# Nanobody design against an AMP-binding enzyme C-terminal domain-containing protein

The target is an AMP-binding enzyme C-terminal domain-containing protein from Actinomycetota.

Target sequence: MAIVDRKKELYIVNGFNVSPAEVEALLLLEGSLAQAAVVGVPDPVSGEAGVAYVVPRPGTRADPEALRAWARANMSGYKVPRRMIVVDALPTNVNGKIDKLALRERLAHEG

Starting nanobody, numbered sequentially rather than by an antibody scheme: QVQLQESGGGLVQAGGSLRLSCAASGNDFSKDVYGWYRQAPGKEREFVAAISSKGRTDYADSVKGRFTISRDNAKNTVYLQMNSLKPEDTAVYYCASIKYGYWGQGTQVTVSS

In silico complex, binder last:
Amino acid sequence: MAIVDRKKELYIVNGFNVSPAEVEALLLLEGSLAQAAVVGVPDPVSGEAGVAYVVPRPGTRADPEALRAWARANMSGYKVPRRMIVVDALPTNVNGKIDKLALRERLAHEG
Amino acid sequence: QVQLQESGGGLVQAGGSLRLSCAASGNDFSKDVYGWYRQAPGKEREFVAAISSKGRTDYADSVKGRFTISRDNAKNTVYLQMNSLKPEDTAVYYCASIKYGYWGQGTQVTVSS
């Protein structure tokens, strides 16, 4: 019963653990995306909800509605991100890895 | 309902290869999304690879270039070819129907140094 400390990047949707890395990989199966980054944010109904930032592959256009529809058809519903946000590039930290803190800051400022 | 049975696990030396199979039965195999997951002792289950109904694949960073997921719709079977195995690949490997959330019972893979 681990109620104290977690090092893993999980968020909880209606009591289900969701792995951002898993959802990112599953979204890429749709085929129009070069990158995906998923973060969990507070949600008054489900506890947390997923938000996906997605980068289209060169020569493609990502359609958030079509992506969400694909996700609903291809993964368990609690894993489907609440929101899909199309961006040109993902922010990176000094180690060259995606900076999820920056993505969470963007969401906090968008309100 | 979907039933999944893994096979092909075992003991292998580091640098070696194994091929896992997952026989699926139930409704329309050709329209489902399948994945492989693994769980090492004392760790949470983690994503390894997935394959869509149209054959598109993706992998966890830790296995890219070494593992290949594939499917044979005529045999209702999903495979995981594991090459260049490392001790950190040691785990129970689970096949999953990703759309519906069904899991197999798992097959043990042990990679010795």
């Amino acid at each position: 019963m681990a109620i104290v400390d977690r090092k893993k990047e999980l968020y909880i949707v209606n009591g289900f653990n969701v792995s951002p890395a898993e959802v990112e990989a599953l979204l890429l199966l749709e085929g129009s995306l070069a990158q995906a980054a998923v973060v969990g944010v507070p949600d008054p109904v489900s506890g947390e909800a997923g938000v996906a930032y997605v980068v289209p592959r060169p020569g493609t256009r990502a359609d958030p509605e079509a992506l969400r529809a694909w996700a609903r058809a291809n993964m368990s519903g609690y894993k489907v991100p609440r929101r899909m946000i199309v961006v040109d590039a993902l922010p990176t930290n000094v180690n060259g890895k995606i900076d999820k803190l920056a993505l969470r800051e963007r969401l906090a400022h968008e309100g | 309902q979907v039933q999944l049975q893994e096979s092909g696990g075992g003991l292998v030396q580091a640098g070696g290869s194994l091929r896992l199979s997952c026989a699926a039965s139930g409704n329309d195999f050709s329209k489902d999304v399948y994945g492989w997951y693994r769980q090492a002792p004392g760790k949470e289950r983690e994503f390894v690879a997935a394959i869509s109904s149209k054959g598109r694949t993706d992998y966890a960073d830790s296995v890219k270039g070494r593992f290949t997921i594939s499917r044979d719709n005529a045999k209702n079977t999903v495979y995981l070819q594991m090459n260049s195995l490392k001790p950190e690949d040691t785990a129970v490997y689970y096949c999953a129907s990703i759309k519906y959330g069904y899991w197999g019972q798992g097959t043990q893979v042990t990679v010795s140094s």

Every structure and binding effect here is a computed prediction, presumably reasonable but not measured.

## 1. What does D32->L do?

The binder's D32, in CDR1, has no steady contact with the target. Replacing it with leucine is predicted to strengthen binding, and this variant becomes the working design.

L32 makes no steady contact either, so the benefit is probably indirect. Elsewhere, the backbone of binder K99 gains a hydrogen bond to target S76, while binder D58 loses contact with target L28.

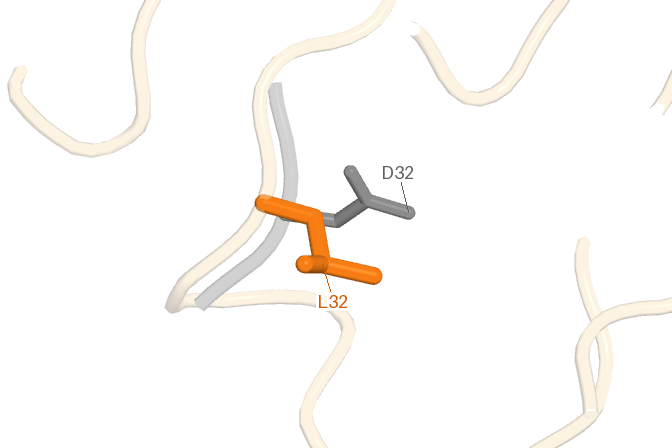
D32->L, with no target residue near enough to draw; close-ups show old side chains in gray, new ones in orange and target residues in blue. In every panel, a dashed line is a polar contact in that particular model; some don't hold up in repeat predictions, and the text doesn't count them.

## 2. How do K99->N and G101->N fare together?

In CDR3, binder K99 lies against target A73, N74 and M75 and hydrogen-bonds to S76 and the backbone of R72. Binder G101 only grazes S76. With both replaced, computed binding goes down sharply, and the pair is dropped.

No reliable binding arrangement emerges. Asparagine may be too short to do the lysine's job, but either replacement could be responsible.

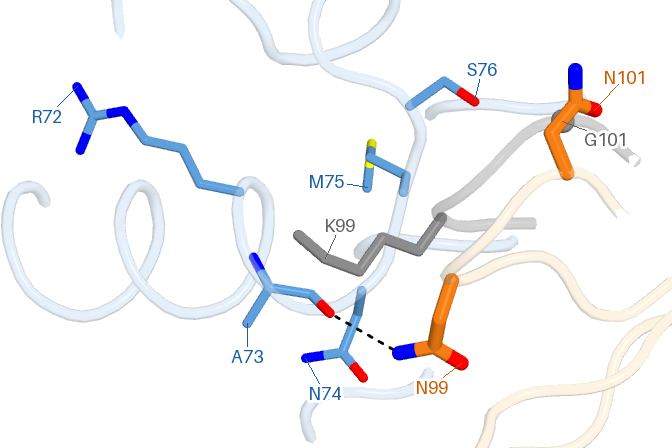
K99->N and G101->N beside target R72, A73, N74, M75 and S76.

## 3. What happens with D58->F?

Binder D58, in CDR2, rests against A25 in a target helix. With phenylalanine there, predicted affinity decreases, so D58 stays.

F58 reaches target L28 and L29 as well as A25. Those extra contacts do not explain the loss, though the rigid ring may fit awkwardly.

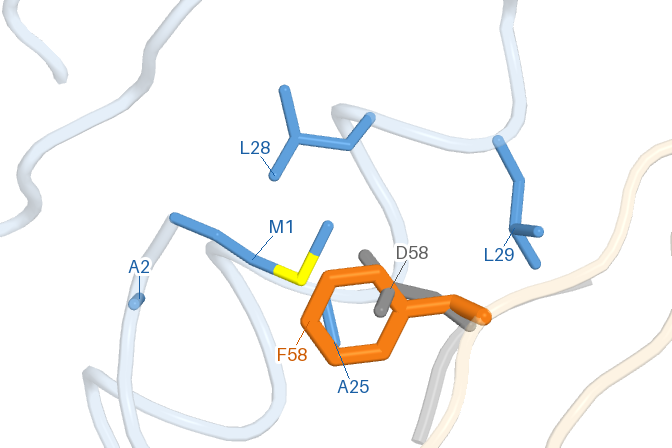
D58->F near target A25, L28 and L29.

## 4. What follows from R56->N and Y100->H?

Binder R56, in CDR2, lies across target L29 and G31, while Y100 in CDR3 has no steady contact. The variant scores below the working design in the prediction and is set aside.

N56 still touches L29 and hydrogen-bonds to its backbone, but misses G31. H100 merely brushes target S76. The shorter reach at 56 may matter, although the two effects cannot be separated.

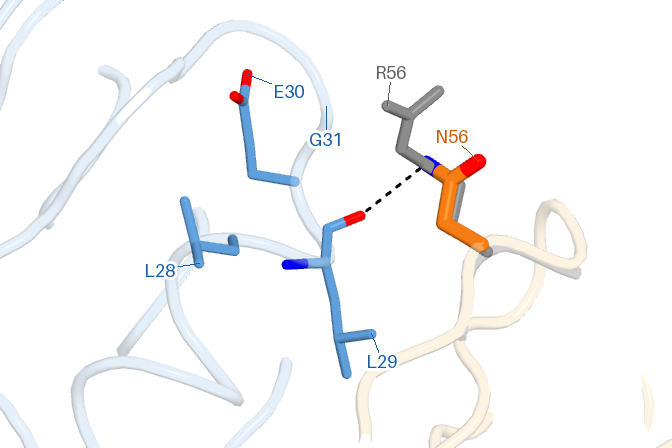
R56->N near target L28, L29, E30 and G31.

## 5. How does the binder respond to I51->N and S52->P?

Both positions are in CDR2, where I51 skims target L29 and S52 sits against it. The variant is expected to be a much weaker binder, and neither replacement is kept.

The model cannot place it on the target with confidence. Proline restricts the backbone and asparagine removes a hydrophobic side chain, so either might distort the loop.

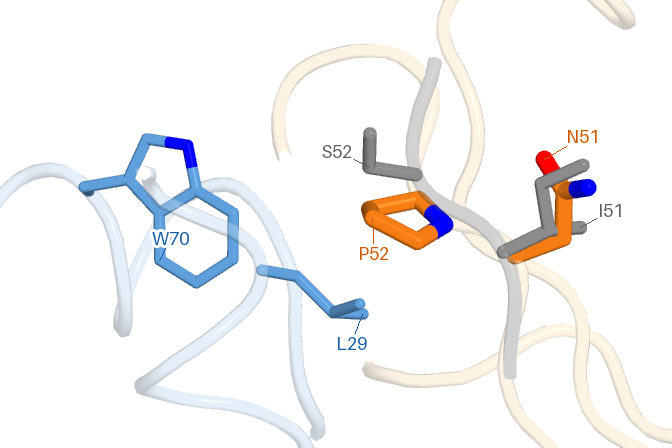
I51->N and S52->P laid onto the earlier design's pose, with target L29 and W70.

## 6. What about R56->W with G101->T?

Binder R56 contacts target L29 and G31, and binder G101 lightly touches target S76. Together these replacements are predicted to weaken binding greatly, leaving the working design unchanged.

The predicted complex has no dependable arrangement. A bulky ring at 56 or a branched side chain at 101 could be the obstacle.

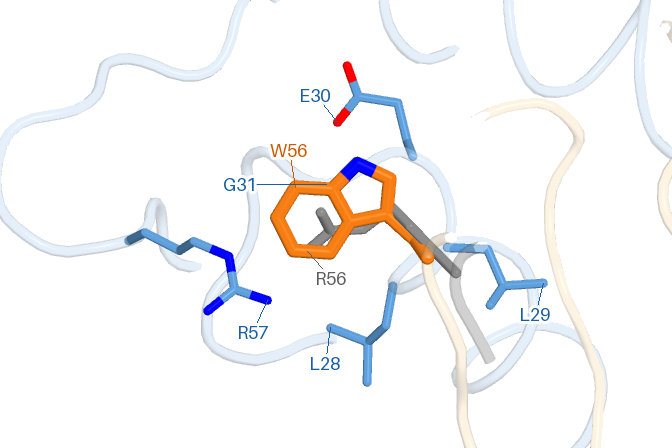
R56->W near target L28, L29, E30, G31 and R57.

## 7. What do V33->F and Y34->F change?

In CDR1, binder V33 touches target N74, and Y34 has no steady contact. Predicted affinity increases, and both replacements enter the working design.

F33 spans target L29, W70 and N74, while F34 still lacks a steady contact. Binder K99 also gains a hydrogen bond to the backbone of target A73. Covering the hydrophobic L29 and W70 is a plausible source of the gain, but a contribution from F34 cannot be excluded.

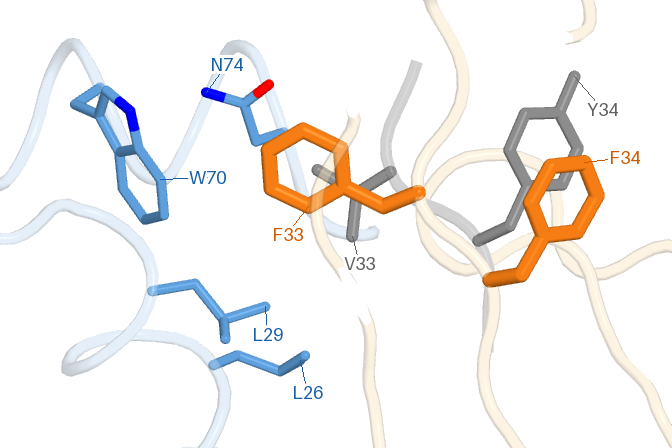
V33->F and Y34->F with target L26, L29, W70 and N74.

## 8. What is the effect of G101->P?

In the current working design, binder G101 has no steady target contact. With proline, computed binding goes up, and the replacement is carried forward.

P101 only brushes target S76, but binder K99 gains a hydrogen bond to the backbone of target R72. Proline may stiffen CDR3 in a shape that positions the lysine well.

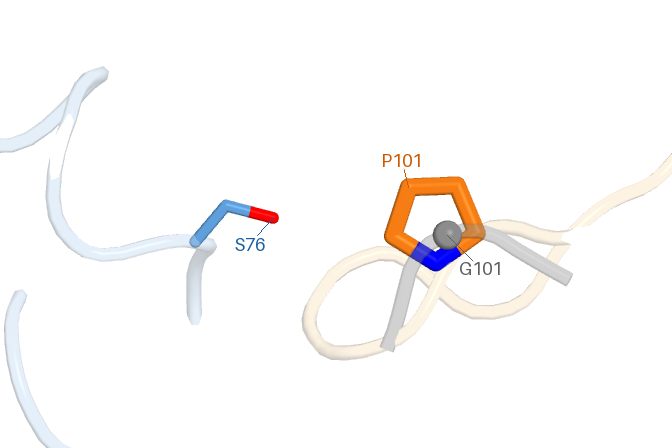
G101->P near target S76.

## 9. How does D58->V compare?

Binder D58 still contacts only A25 on the target. The valine variant is expected to be a stronger binder and becomes the working design.

V58 meets target A25, L28 and L29, a nonpolar patch that should suit it more than a charged aspartate. Phenylalanine reached the same residues in an earlier design yet lowered predicted affinity, which suggests that a compact shape matters too.

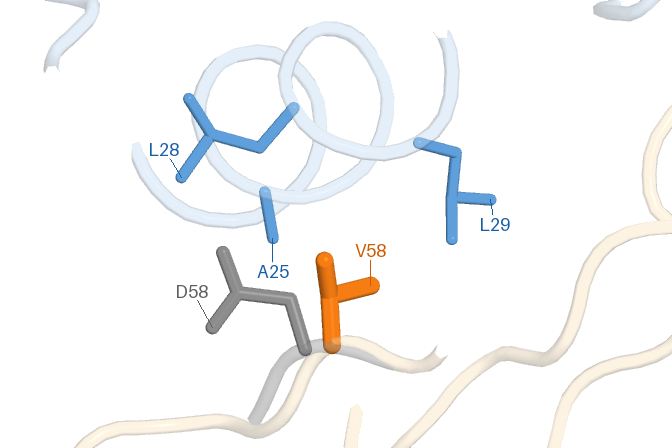
D58->V with target A25, L28 and L29.

## 10. What comes of I98->W?

Binder I98, in CDR3, nestles against target L26 and M75. Tryptophan makes predicted affinity decrease steeply, so isoleucine stays.

The binder shifts on the target. W98 touches E22, A25, L26 and L29 and hydrogen-bonds to E22, and binder F33 reaches L26. However, binder F47 leaves E22, and binder K99 loses its bond to R72 and its packing against A73. The large ring seems to find room at the expense of other contacts.

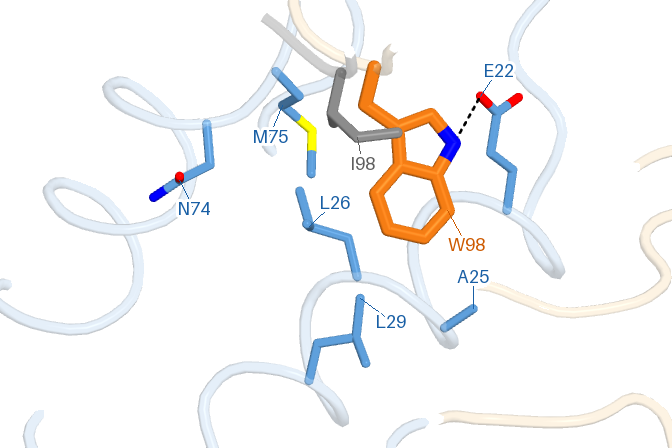
I98->W among target E22, A25, L26, L29, N74 and M75.

## 11. What happens with F33->I and T57->S?

Binder F33 covers target L29, W70 and N74, while T57 in CDR2 just reaches L29. Computed binding holds about level, and the working design stands.

I33 and S57 keep the same partners, and binder F47 adds contact with target L26. Position 33 apparently does not require an aromatic ring.

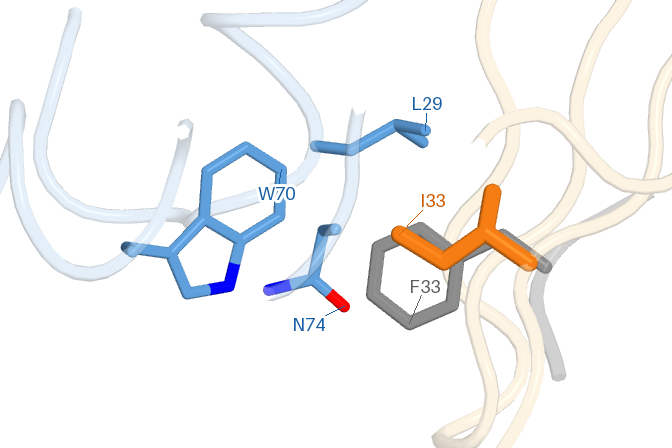
F33->I with target L29, W70 and N74.

## 12. What does S52->F do?

The binder's small S52 sits against target L29. With phenylalanine, the variant scores far below the working design in the prediction and is discarded.

Despite its size, F52 hardly reaches L29. There may be no room for a ring where serine fits.

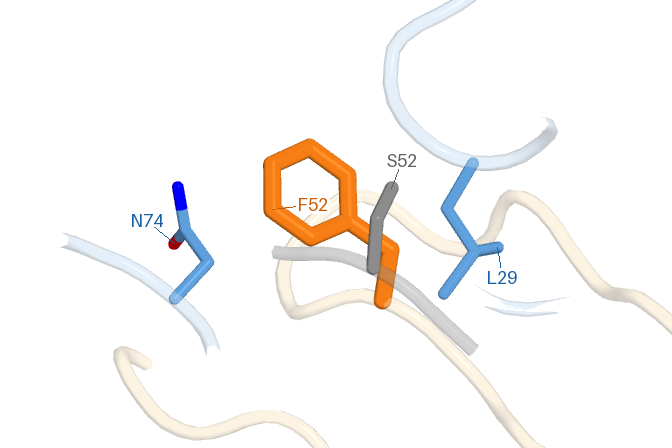
S52->F near target L29 and N74.

## 13. How does F33->M fare?

Methionine replaces the binder ring that meets target L29, W70 and N74. Predicted affinity is essentially unchanged, and F33 is retained.

M33 touches all three, so a flexible hydrophobic chain seems to serve equally well. The backbone of binder I98 gains a hydrogen bond to target S76, while binder V58 loses target L28.

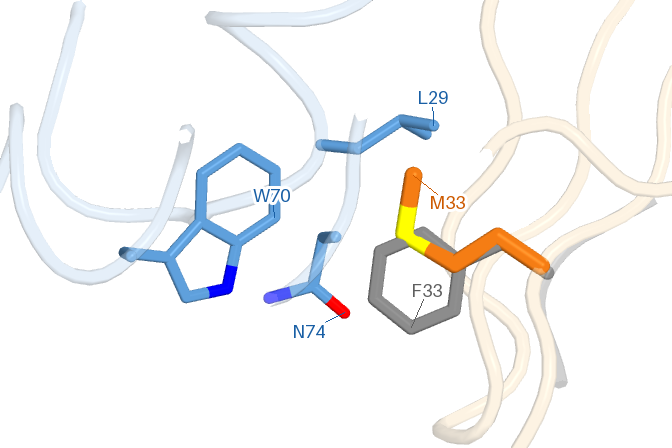
F33->M with target L29, W70 and N74.

## 14. What follows from I98->L?

Binder I98 contacts target L26 and M75. The leucine variant is expected to bind about as strongly, and the working design keeps I98.

L98 holds on to L26, gives up M75 and forms backbone hydrogen bonds with target S76. Binder F47 also picks up L26. These gains and losses may balance between side chains of equal size.

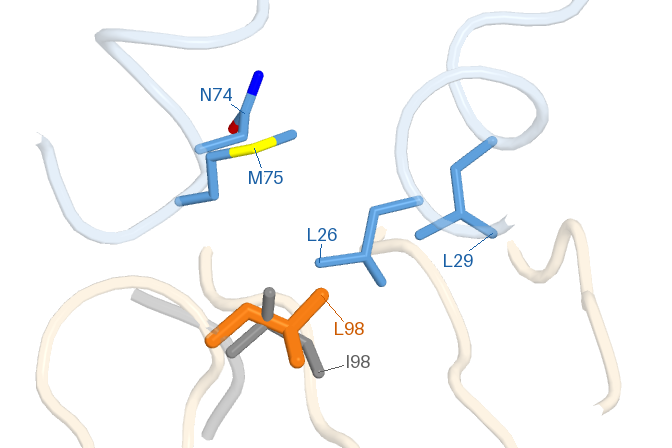
I98->L near target L26, L29, N74 and M75.

## 15. What is the effect of A50->M?

Binder A50, in CDR2, makes only glancing contact with target L26 and L29. Methionine is predicted to weaken binding and is not adopted.

M50 presses against target E22, A25, L26 and L29, but binder I98 loses target M75. The longer chain probably crowds the interface.

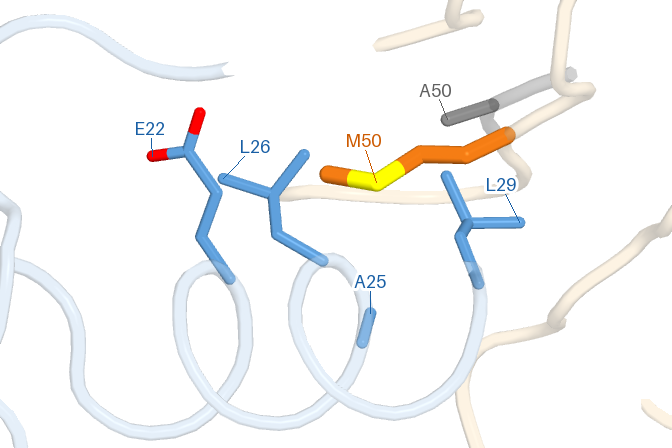
A50->M with target E22, A25, L26 and L29.

## 16. What comes of F33->R?

Arginine takes the place of binder F33, which lies against target L29, W70 and N74. Computed binding goes down substantially, so F33 remains.

R33 touches and hydrogen-bonds to N74 but abandons L29 and W70, and binder K99 loses contact with N74. One polar bond seems a poor trade for covering that hydrophobic surface.

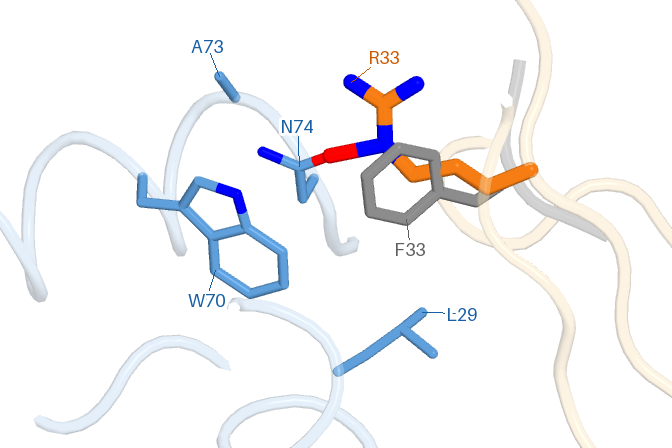
F33->R near target L29, W70, A73 and N74.

## 17. How does R56->K compare?

Binder R56 lies along target L29 and G31 and now also hydrogen-bonds to the L29 backbone. The lysine variant scores about even in the prediction, and arginine stays.

K56 keeps both packing contacts without the hydrogen bond, suggesting that a long side chain matters more than that bond.

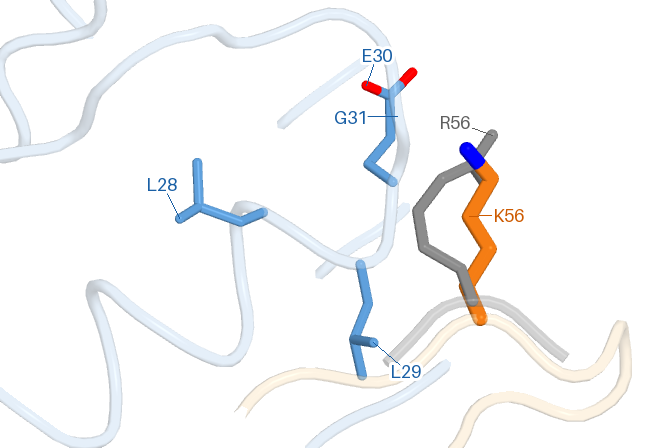
R56->K near target L28, L29, E30 and G31.

## The overall best design

Variant 9 ranks highest, carrying D32->L, V33->F, Y34->F, D58->V and G101->P. It has a confidently modelled interface and is predicted to bind far more strongly than the starting nanobody.

Its sequence: QVQLQESGGGLVQAGGSLRLSCAASGNDFSKLFFGWYRQAPGKEREFVAAISSKGRTVYADSVKGRFTISRDNAKNTVYLQMNSLKPEDTAVYYCASIKYPYWGQGTQVTVSS

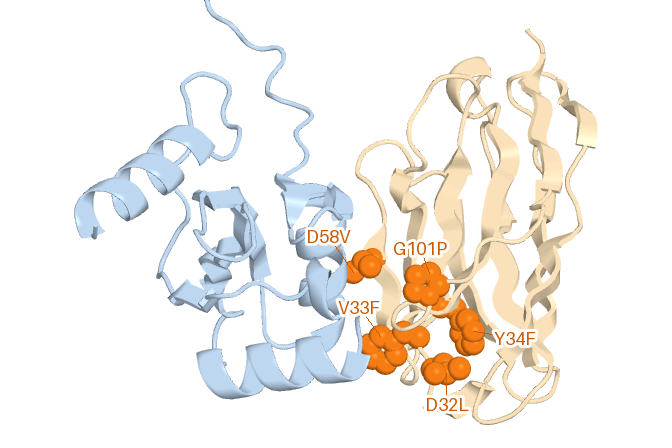
The final complex, with the target in pale blue, the binder in pale orange and side chains that differ from the start as orange spheres.

## What this target wants from a binder

The predictions favor well-fitted hydrophobic side chains against target A25, L26, L28, L29 and W70. That means phenylalanine, isoleucine or methionine at binder position 33, compact valine at 58, and isoleucine or leucine at 98. Positions 50 and 52 do best staying small, while 56 accepts arginine or lysine.

Polar contacts complete the modelled interface. Binder K99 hydrogen-bonds to target S76 and the backbones of R72 and A73, perhaps helped by P101. In the framework, binder Y37 hydrogen-bonds to target E22 and F47 rests on E22 and A25, though neither was varied. Binder L32 is favored without any steady contact.

The predictions argue against arginine at 33 and added bulk at 50, 52 or 98, as well as a phenylalanine ring at 58. Touching more of the target appears to help only when the side chain fits and leaves its neighbors' contacts intact.